Scientist: The target is a STAS/SEC14 domain-containing protein from Oceanospirillaceae.

Its sequence is MLHILPETAGDIIVLQATGTLTSEDYQETFIPLIEEKTAAHQKVRCLIYLDPDFKGWQAGAMWEDAKLGTRHGNDFIRLAVVGGGNWLDWAVKISAAFITGEAKHFSESQFLQALHWIDEA

The starting design, a 74-residue minibinder, is QSELDRILDLDDDNARAALYRLFGRLYRRRHGGDDSPAARRRFEEALDAFRRFLDRQGPEFILYLRRRARRRRQ

Backbone model:
Amino acid sequence: MLHILPETAGDIIVLQATGTLTSEDYQETFIPLIEEKTAAHQKVRCLIYLDPDFKGWQAGAMWEDAKLGTRHGNDFIRLAVVGGGNWLDWAVKISAAFITGEAKHFSESQFLQALHWIDEA
Amino acid sequence: QSELDRILDLDDDNARAALYRLFGRLYRRRHGGDDSPAARRRFEEALDAFRRFLDRQGPEFILYLRRRARRRRQ
């Protein structure tokens, strides 16, 4: 599941990911939110917090993520992914190839560092 | 917005409880109109997930939000 967390600024998106992400999570939550924010602010700064029970993506969600990068890759100033396992370092690097902004992976203990990093842009 | 600013002026324990309630209201406003049993289960799952987030990251999240709110006032 993908949940929108409370936010304090117009161009910042903070999301919580739990369990397995589905194509519906992208289609019904992530993509509409990006479109709303870019309509108002042109670009977004995004943090995705991976809950400890996070299991990964369904195949449909991986396809939606790739389509999102192709369609909205110019819409990200910064993308922070927080938590998950060490394999996410390379997964985030691959995702970064589809965006013009910066993407970084942070450990769960680095959550505040990630928040500051997206806010600096 | 102004509700979030009032929440951030509370002490940490009260701010955390108020953020939980705010999340619930915002979730229902965004997903209102579907009262099916499945929609209620998704709402309860979302609330539990946010509560677990606040248990783990609440203090850092509140600190960030307070710092950001101060920058807006200056």
């Amino acid at each position: 599941m993908l949940h929108i967390l409370p936010e304090t600024a117009g161009d910042i998106i903070v999301l919580q990911a739990t369990g397995t992400l589905t194509s519906e999570d992208y289609q019904e939550t992530f993509i509409p939110l990006i479109e709303e924010k870019t309509a108002a602010h042109q670009k977004v700064r995004c943090l995705i917090y991976l809950d400890p029970d996070f299991k990964g993506w369904q195949a449909g969600a991986m396809w939606e993520d790739a389509k999102l990068g192709t369609r909205h890759g110019n819409d990200f100033i910064r993308l922070a992914v927080v938590g998950g396992g060490n394999w996410l370092d390379w997964a985030v690097k691959i995702s970064a190839a589809f965006i013009t902004g910066e993407a970084k992976h942070f450990s769960e203990s680095q959550f505040l560092q990630a928040l500051h990093w997206i806010d600096e842009a | 917005q102004s509700e979030l600013d009032r929440i951030l002026d509370l002490d940490d324990d009260n701010a955390r409880a108020a953020l939980y309630r705010l999340f619930g209201r915002l979730y229902r406003r965004r997903h209102g109109g579907d009262d099916s049993p499945a929609a209620r289960r998704r709402f309860e799952e979302a609330l539990d997930a946010f509560r677990r987030f606040l248990d783990r990251q609440g203090p850092e999240f509140i600190l960030y939000l307070r710092r950001r709110a101060r920058r807006r006032r200056q």

Where does it sit?

Colleague: It covers a nonpolar patch formed by the target's Leu5, Pro6, Tyr49, Phe111 and Leu115, bordered by acidic residues such as Asp51, Glu108 and Asp119. The binder's third helix makes most of the contacts, helped by the second. All structures and binding effects here are computed, and would take experiments to confirm.

Scientist: Each mutant is made from the best design so far, the template, and compared with it. What does F53Y do?

Colleague: It is predicted to impair binding. The binder's Phe53, in the third helix, rests against target Leu5, Tyr49 and Phe111. Tyrosine keeps these contacts and hydrogen-bonds to target Glu7, but binder Phe23 and Ala46 come away from target His3. Accommodating the hydroxyl may shift the binder.

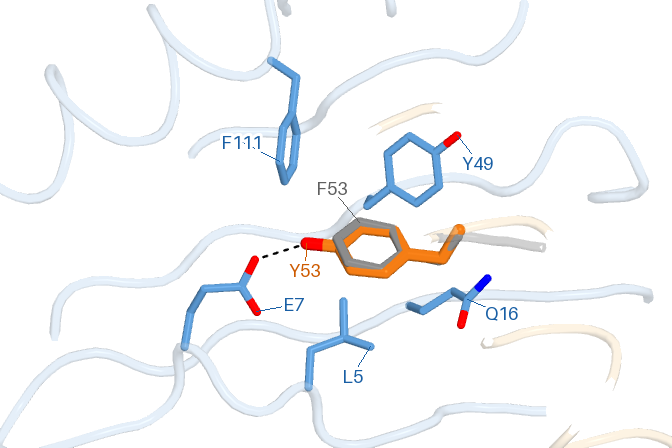
F53Y, with the old side chain gray, the new one orange, and target residues including Leu5, Glu7 and Tyr49 blue. Each close-up shows one of several predicted models, with close polar atoms joined by dashes; the description keeps to bonds found in a majority of the models.

Scientist: And Y64L, farther along that helix?

Colleague: Predicted binding is much weaker. The tyrosine lies against target Leu115 and Asp119, whereas the leucine mutant cannot be placed reliably. The broad ring probably supplies packing that leucine cannot.

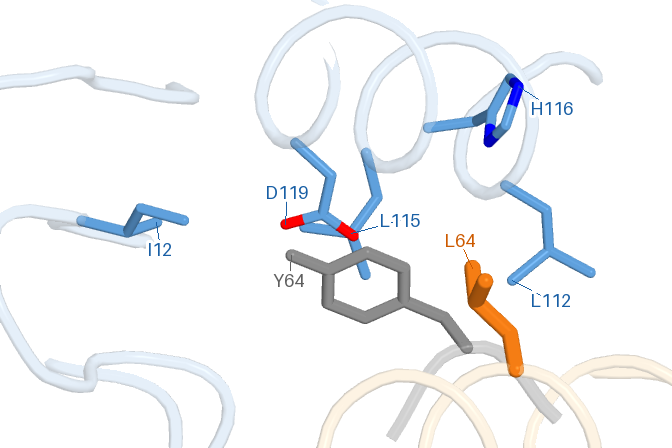
Y64L beside target Leu115 and Asp119.

Scientist: What about F50L+R56F?

Colleague: Computed binding goes down sharply, and no dependable arrangement emerges. In the template, Phe50 covers target Leu5 and Pro6, while Arg56 touches target Pro52 and pairs with Glu108. The original ring and the charge go together, so neither mutation alone can be blamed.

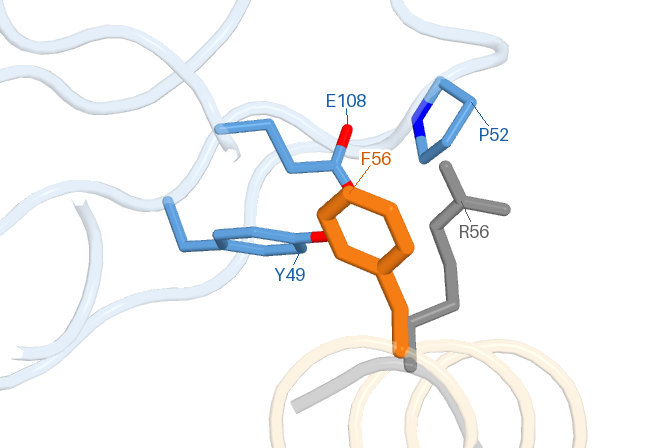
R56F, overlaid on the template's pose, with target Tyr49, Pro52 and Glu108.

Scientist: How does F61W fare?

Colleague: It is expected to reduce affinity greatly. The binder's Phe61 meets target Phe111 from the third helix, and with tryptophan the binding mode becomes uncertain. The larger ring may simply not fit.

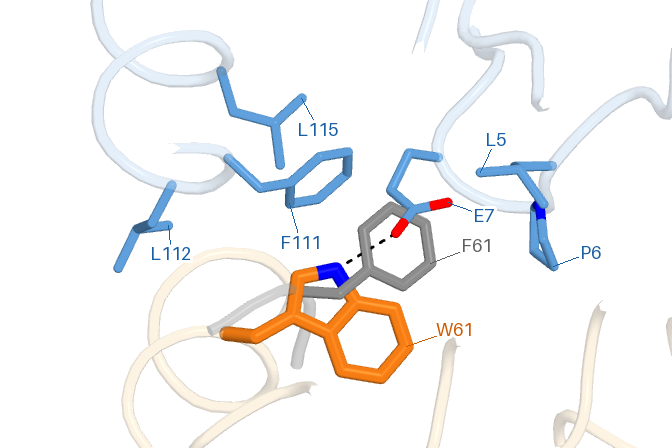
F61W among target Pro6, Phe111 and Leu115.

Scientist: What happens with R71E, near the binder's C terminus?

Colleague: Predicted binding is essentially unchanged, and the template stays. A salt bridge to target Asp119 gives way to like charges close together. However, binder Arg67 now pairs with Asp119, which may compensate.

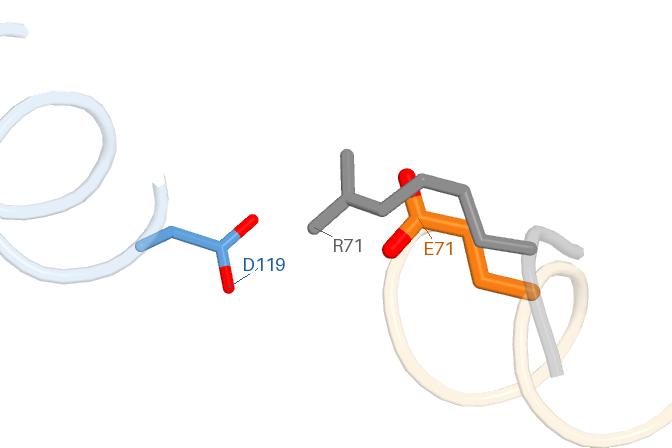
R71E next to target Asp119.

Scientist: And F50M?

Colleague: It is predicted to impair binding severely, leaving no trustworthy model of the complex. Methionine is nonpolar but flexible, so target Leu5 and Pro6 seem to need something closer to phenylalanine's flat, rigid shape.

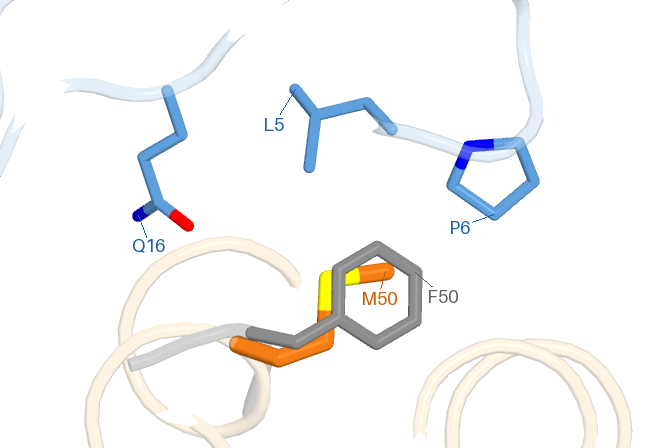
F50M with target Leu5, Pro6 and Gln16.

Scientist: What does R68S do?

Colleague: Computed binding holds about level, so the mutation is not kept. Late in the third helix, arginine touches target Ala9 and Ile12 and forms a salt bridge with Asp119. Serine instead hydrogen-bonds to target Thr8, perhaps offsetting the loss.

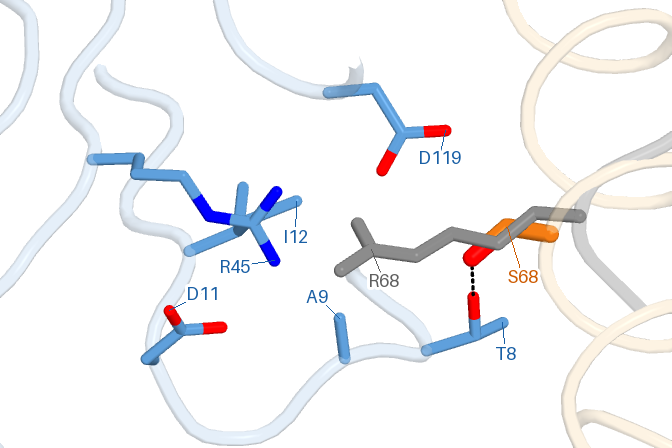
R68S near target Thr8, Ala9, Ile12 and Asp119.

Scientist: And R42K, early in the third helix?

Colleague: Predicted binding is stronger, and this becomes the template. Arginine only grazes target Met1, while the shorter lysine settles against it with the same charge. Binder Tyr64 also gains a hydrogen bond to target Asp119, so the benefit may be partly indirect.

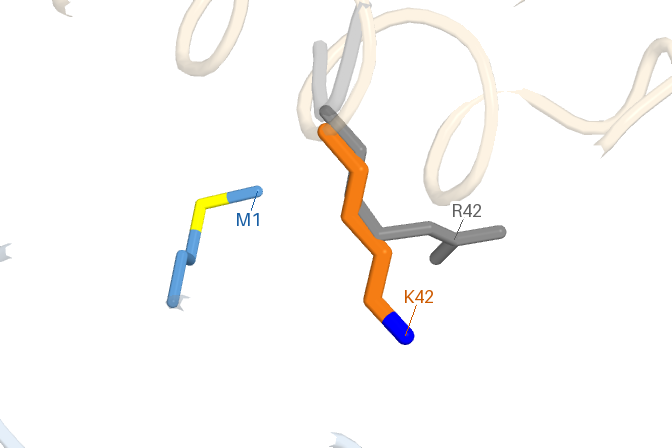
R42K beside target Met1.

Scientist: How about F23Y+R52M?

Colleague: The pair is expected to reduce affinity. In the second helix, the new tyrosine keeps target Pro6 but loses His3. Methionine cannot replace binder Arg52's salt bridges to target Asp51 and Asp53, and finds no lasting partner. Either loss could be responsible.

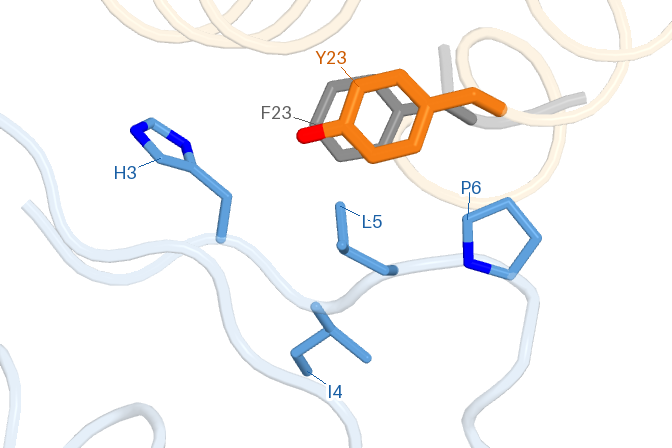
F23Y with target His3 and Pro6.

Scientist: What comes of Q57K?

Colleague: Computed binding goes up, and Lys57 joins Lys42 in the template. Midway along the third helix, lysine preserves glutamine's contacts with target Tyr49, Phe111 and the Glu108 backbone. It also lies along Glu108 and takes over the salt bridge from binder Arg56. A nonpolar stem with a positive tip seems well suited to this border between aromatic and acidic surface.

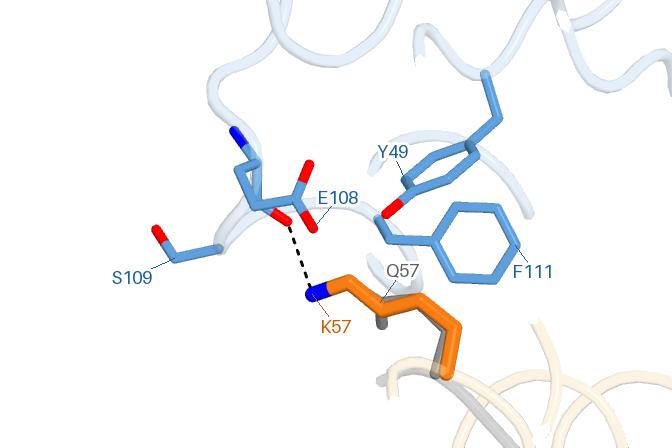
Q57K among target Tyr49, Glu108 and Phe111.

Scientist: And K57H at that same position?

Colleague: Predicted binding is far weaker. Histidine still touches the target's aromatic rings and hydrogen-bonds to Glu108, but the salt bridge and backbone bond disappear. It probably lacks both the reach and the charge.

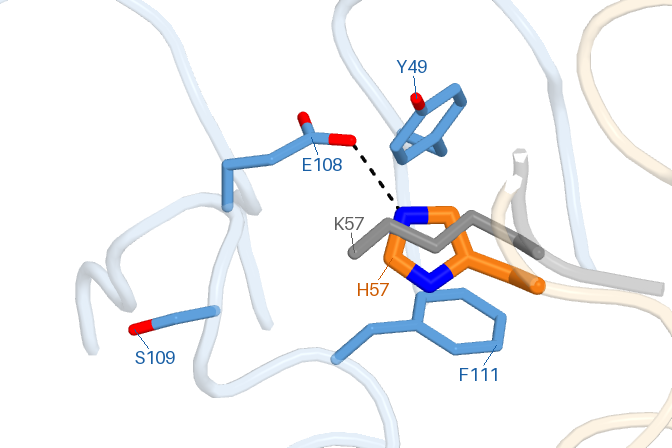
K57H with target Tyr49, Glu108 and Phe111.

Scientist: What about E60F, a helical turn along?

Colleague: It is predicted to impair binding. Both side chains contact target Phe111 and Leu112, but only glutamate hydrogen-bonds to the Leu112 backbone. Extra nonpolar surface apparently does not repay that loss.

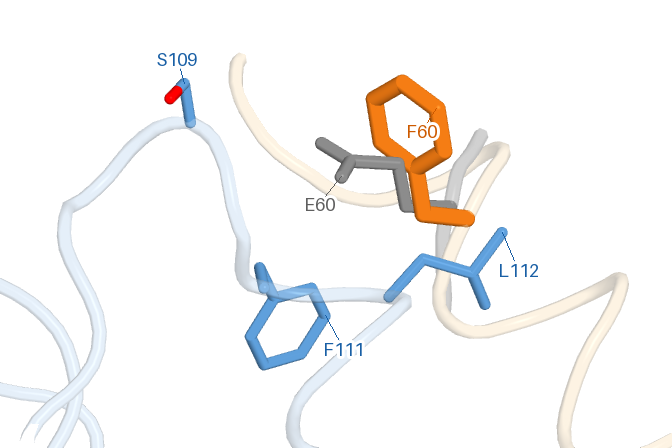
E60F beside target Phe111 and Leu112.

Scientist: How does F23S turn out?

Colleague: Computed binding goes down steeply. Phenylalanine spans target His3 and Pro6, while the small, polar serine makes no persistent contact. This suggests the ring anchors the second helix to the target.

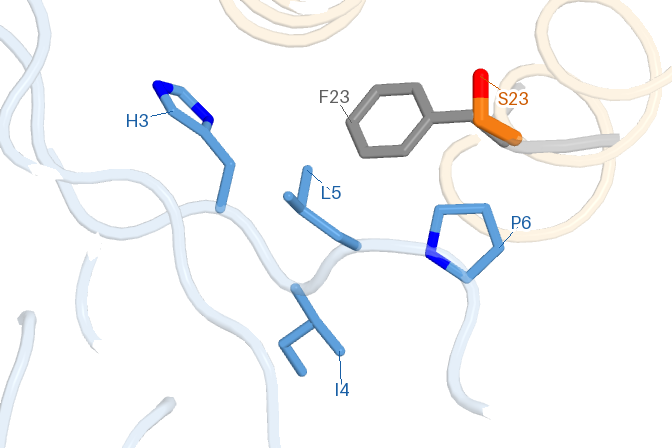
F23S near target His3 and Pro6.

Scientist: And A15V+K57Q?

Colleague: Predicted binding is weaker. Binder position 15, in the second helix, has no regular target partner either way. Restoring glutamine gives up the salt bridge to target Glu108, the likely cause given the earlier Q57K result, though valine may contribute.

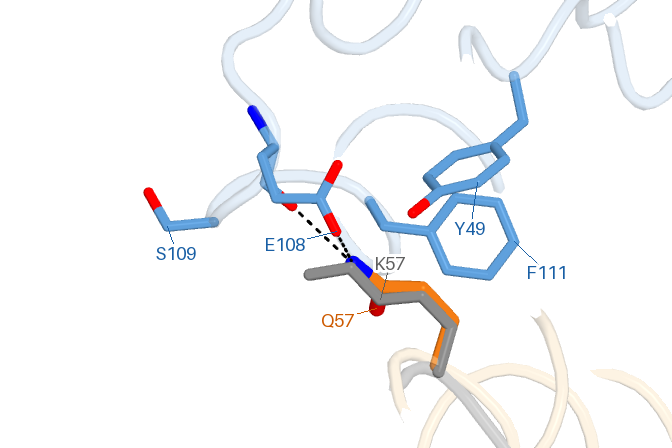
K57Q with target Tyr49, Glu108 and Phe111.

Scientist: What does N14E+G33A do?

Colleague: It is expected to enhance affinity, and both mutations enter the template. Neither position 14, in the binder's second helix, nor position 33, in a loop, steadily touches the target before or after, so their contacts do not explain this. An effect on the binder's fold or overall charge is possible.

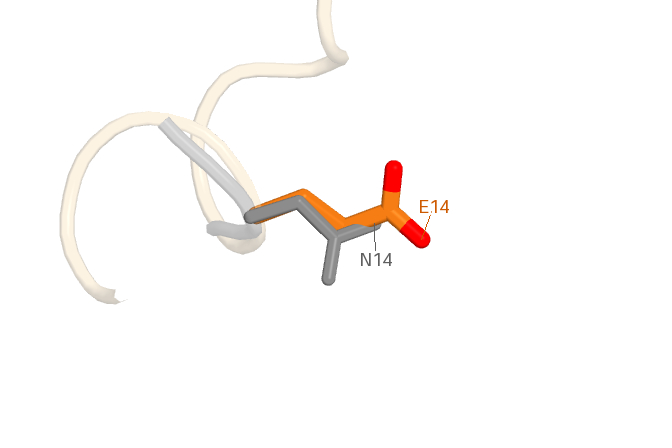
N14E, with no target residue close enough to draw.

Scientist: How about F50W+Y64Q?

Colleague: Together they are predicted to impair binding greatly. Tryptophan still covers target Leu5 and Pro6, although binder Ala46 loses target His3. Glutamine keeps target Leu115 but trades the Asp119 contacts for a hydrogen bond to His116. Added bulk at one site or the missing ring at the other could be the cause.

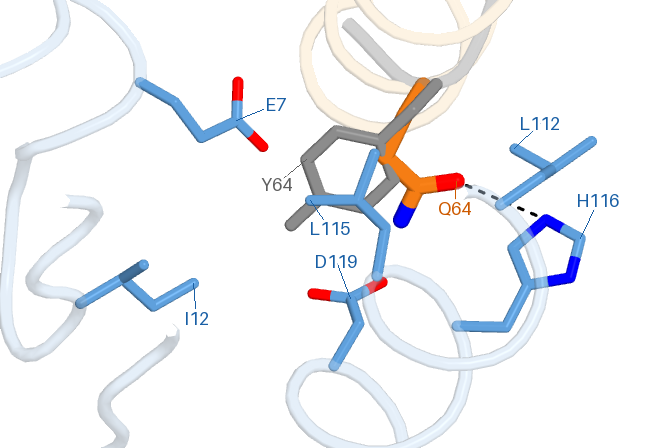
Y64Q among target Leu115, His116 and Asp119.

Scientist: And L26M+R68L?

Colleague: Computed binding goes down. Methionine, like the second-helix leucine it replaces, touches target Pro6. In this template, Arg68 pairs with target Glu7, bonds to the Ala9 backbone and leans on Ile12, and leucine retains only Ile12. Losing the polar contacts may matter, but the two mutations are not separated.

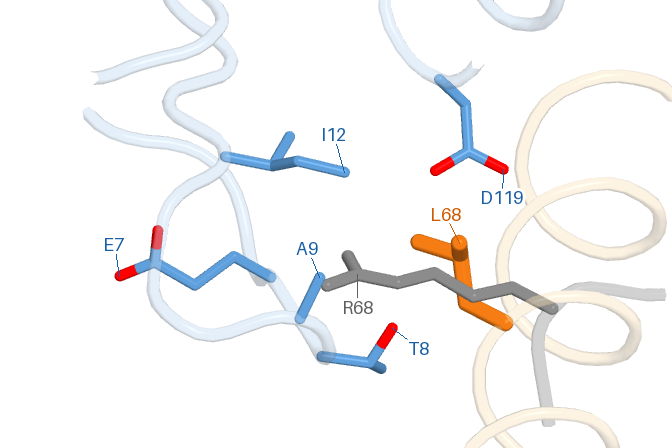
R68L near target Glu7, Ala9 and Ile12.

Scientist: What happens with F53Y+R68V?

Colleague: Predicted binding is much weaker, and the complex is too uncertain to read new contacts from. Tyrosine at the target's Leu5, Tyr49 and Phe111 cluster is already unfavorable in the starting design. Valine may add to that, since it lacks arginine's polar tip and suits helices poorly.

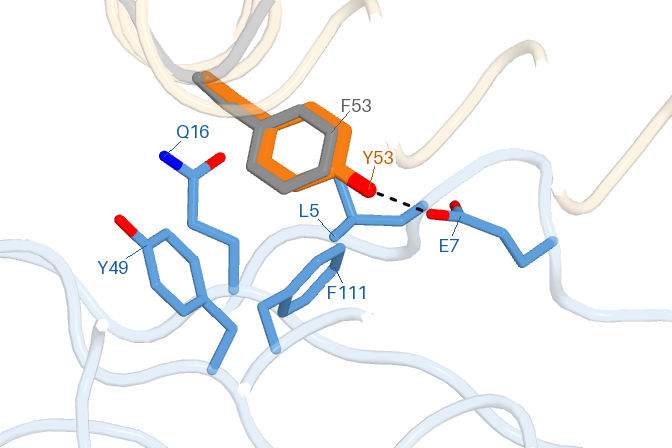
F53Y with target Leu5, Tyr49 and Phe111.

Scientist: And A46T?

Colleague: It is expected to reduce affinity. Threonine, like alanine, meets target His3 from the third helix. However, binder Phe23 loses that histidine, and binder Arg30 loses a salt bridge to target Glu36. The branched side chain may nudge the second helix away.

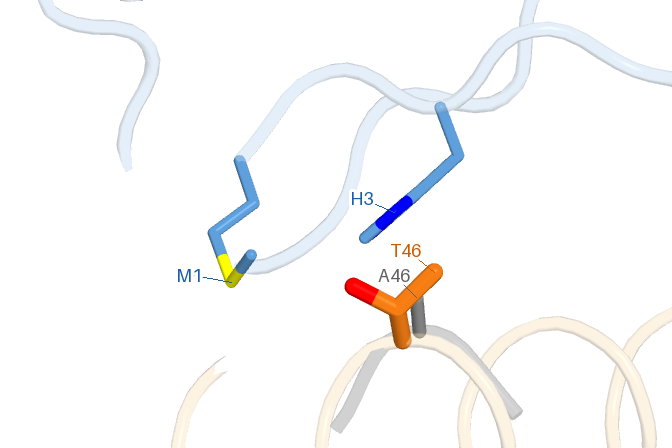
A46T beside target Met1 and His3.

Scientist: Which design comes out best overall?

Colleague: The one carrying N14E+G33A+R42K+Q57K, whose predicted binding is much stronger than the starting design's. In this complex, its Lys42 pairs with target Glu24 rather than resting on Met1.

Its sequence is QSELDRILDLDDDEARAALYRLFGRLYRRRHGADDSPAARRKFEEALDAFRRFLDRKGPEFILYLRRRARRRRQ

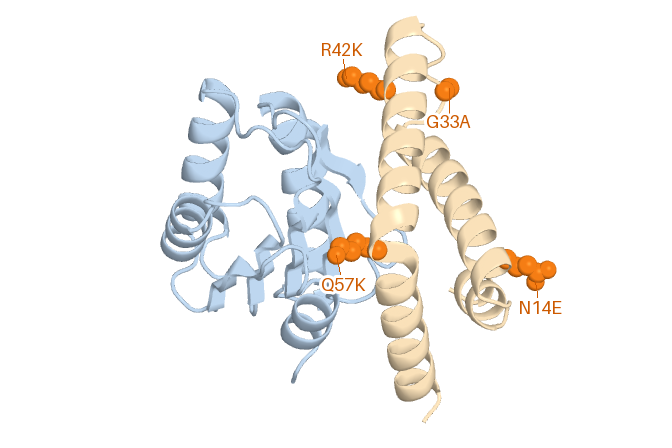
The final complex, with the target pale blue, the binder pale orange, and the side chains of N14E+G33A+R42K+Q57K as orange spheres.

Scientist: So what does this target want from a binder?

Colleague: The predictions favor closely fitted aromatic rings: binder Phe23 on target His3 and Pro6, binder Phe50, Phe53 and Phe61 across the target's central nonpolar patch, and binder Tyr64 on target Leu115 and Asp119. Shrinking or enlarging these rings, or adding a hydroxyl, is disfavored in the mutants tried, and binder position 46 does better with alanine than threonine.

Around that core, they favor lysine at binder position 42, lysine at 57 to reach target Glu108, and glutamate at 60 to bond with the target's Leu112 backbone. The binder's Arg52 and Arg56 complement the acidic rim, though neither is tested alone. There is more freedom near the binder's C terminus, where serine at 68 or glutamate at 71 is tolerated. Swapping the rim's charged side chains for nonpolar ones is best avoided, since every mutant containing such a swap has weaker predicted binding.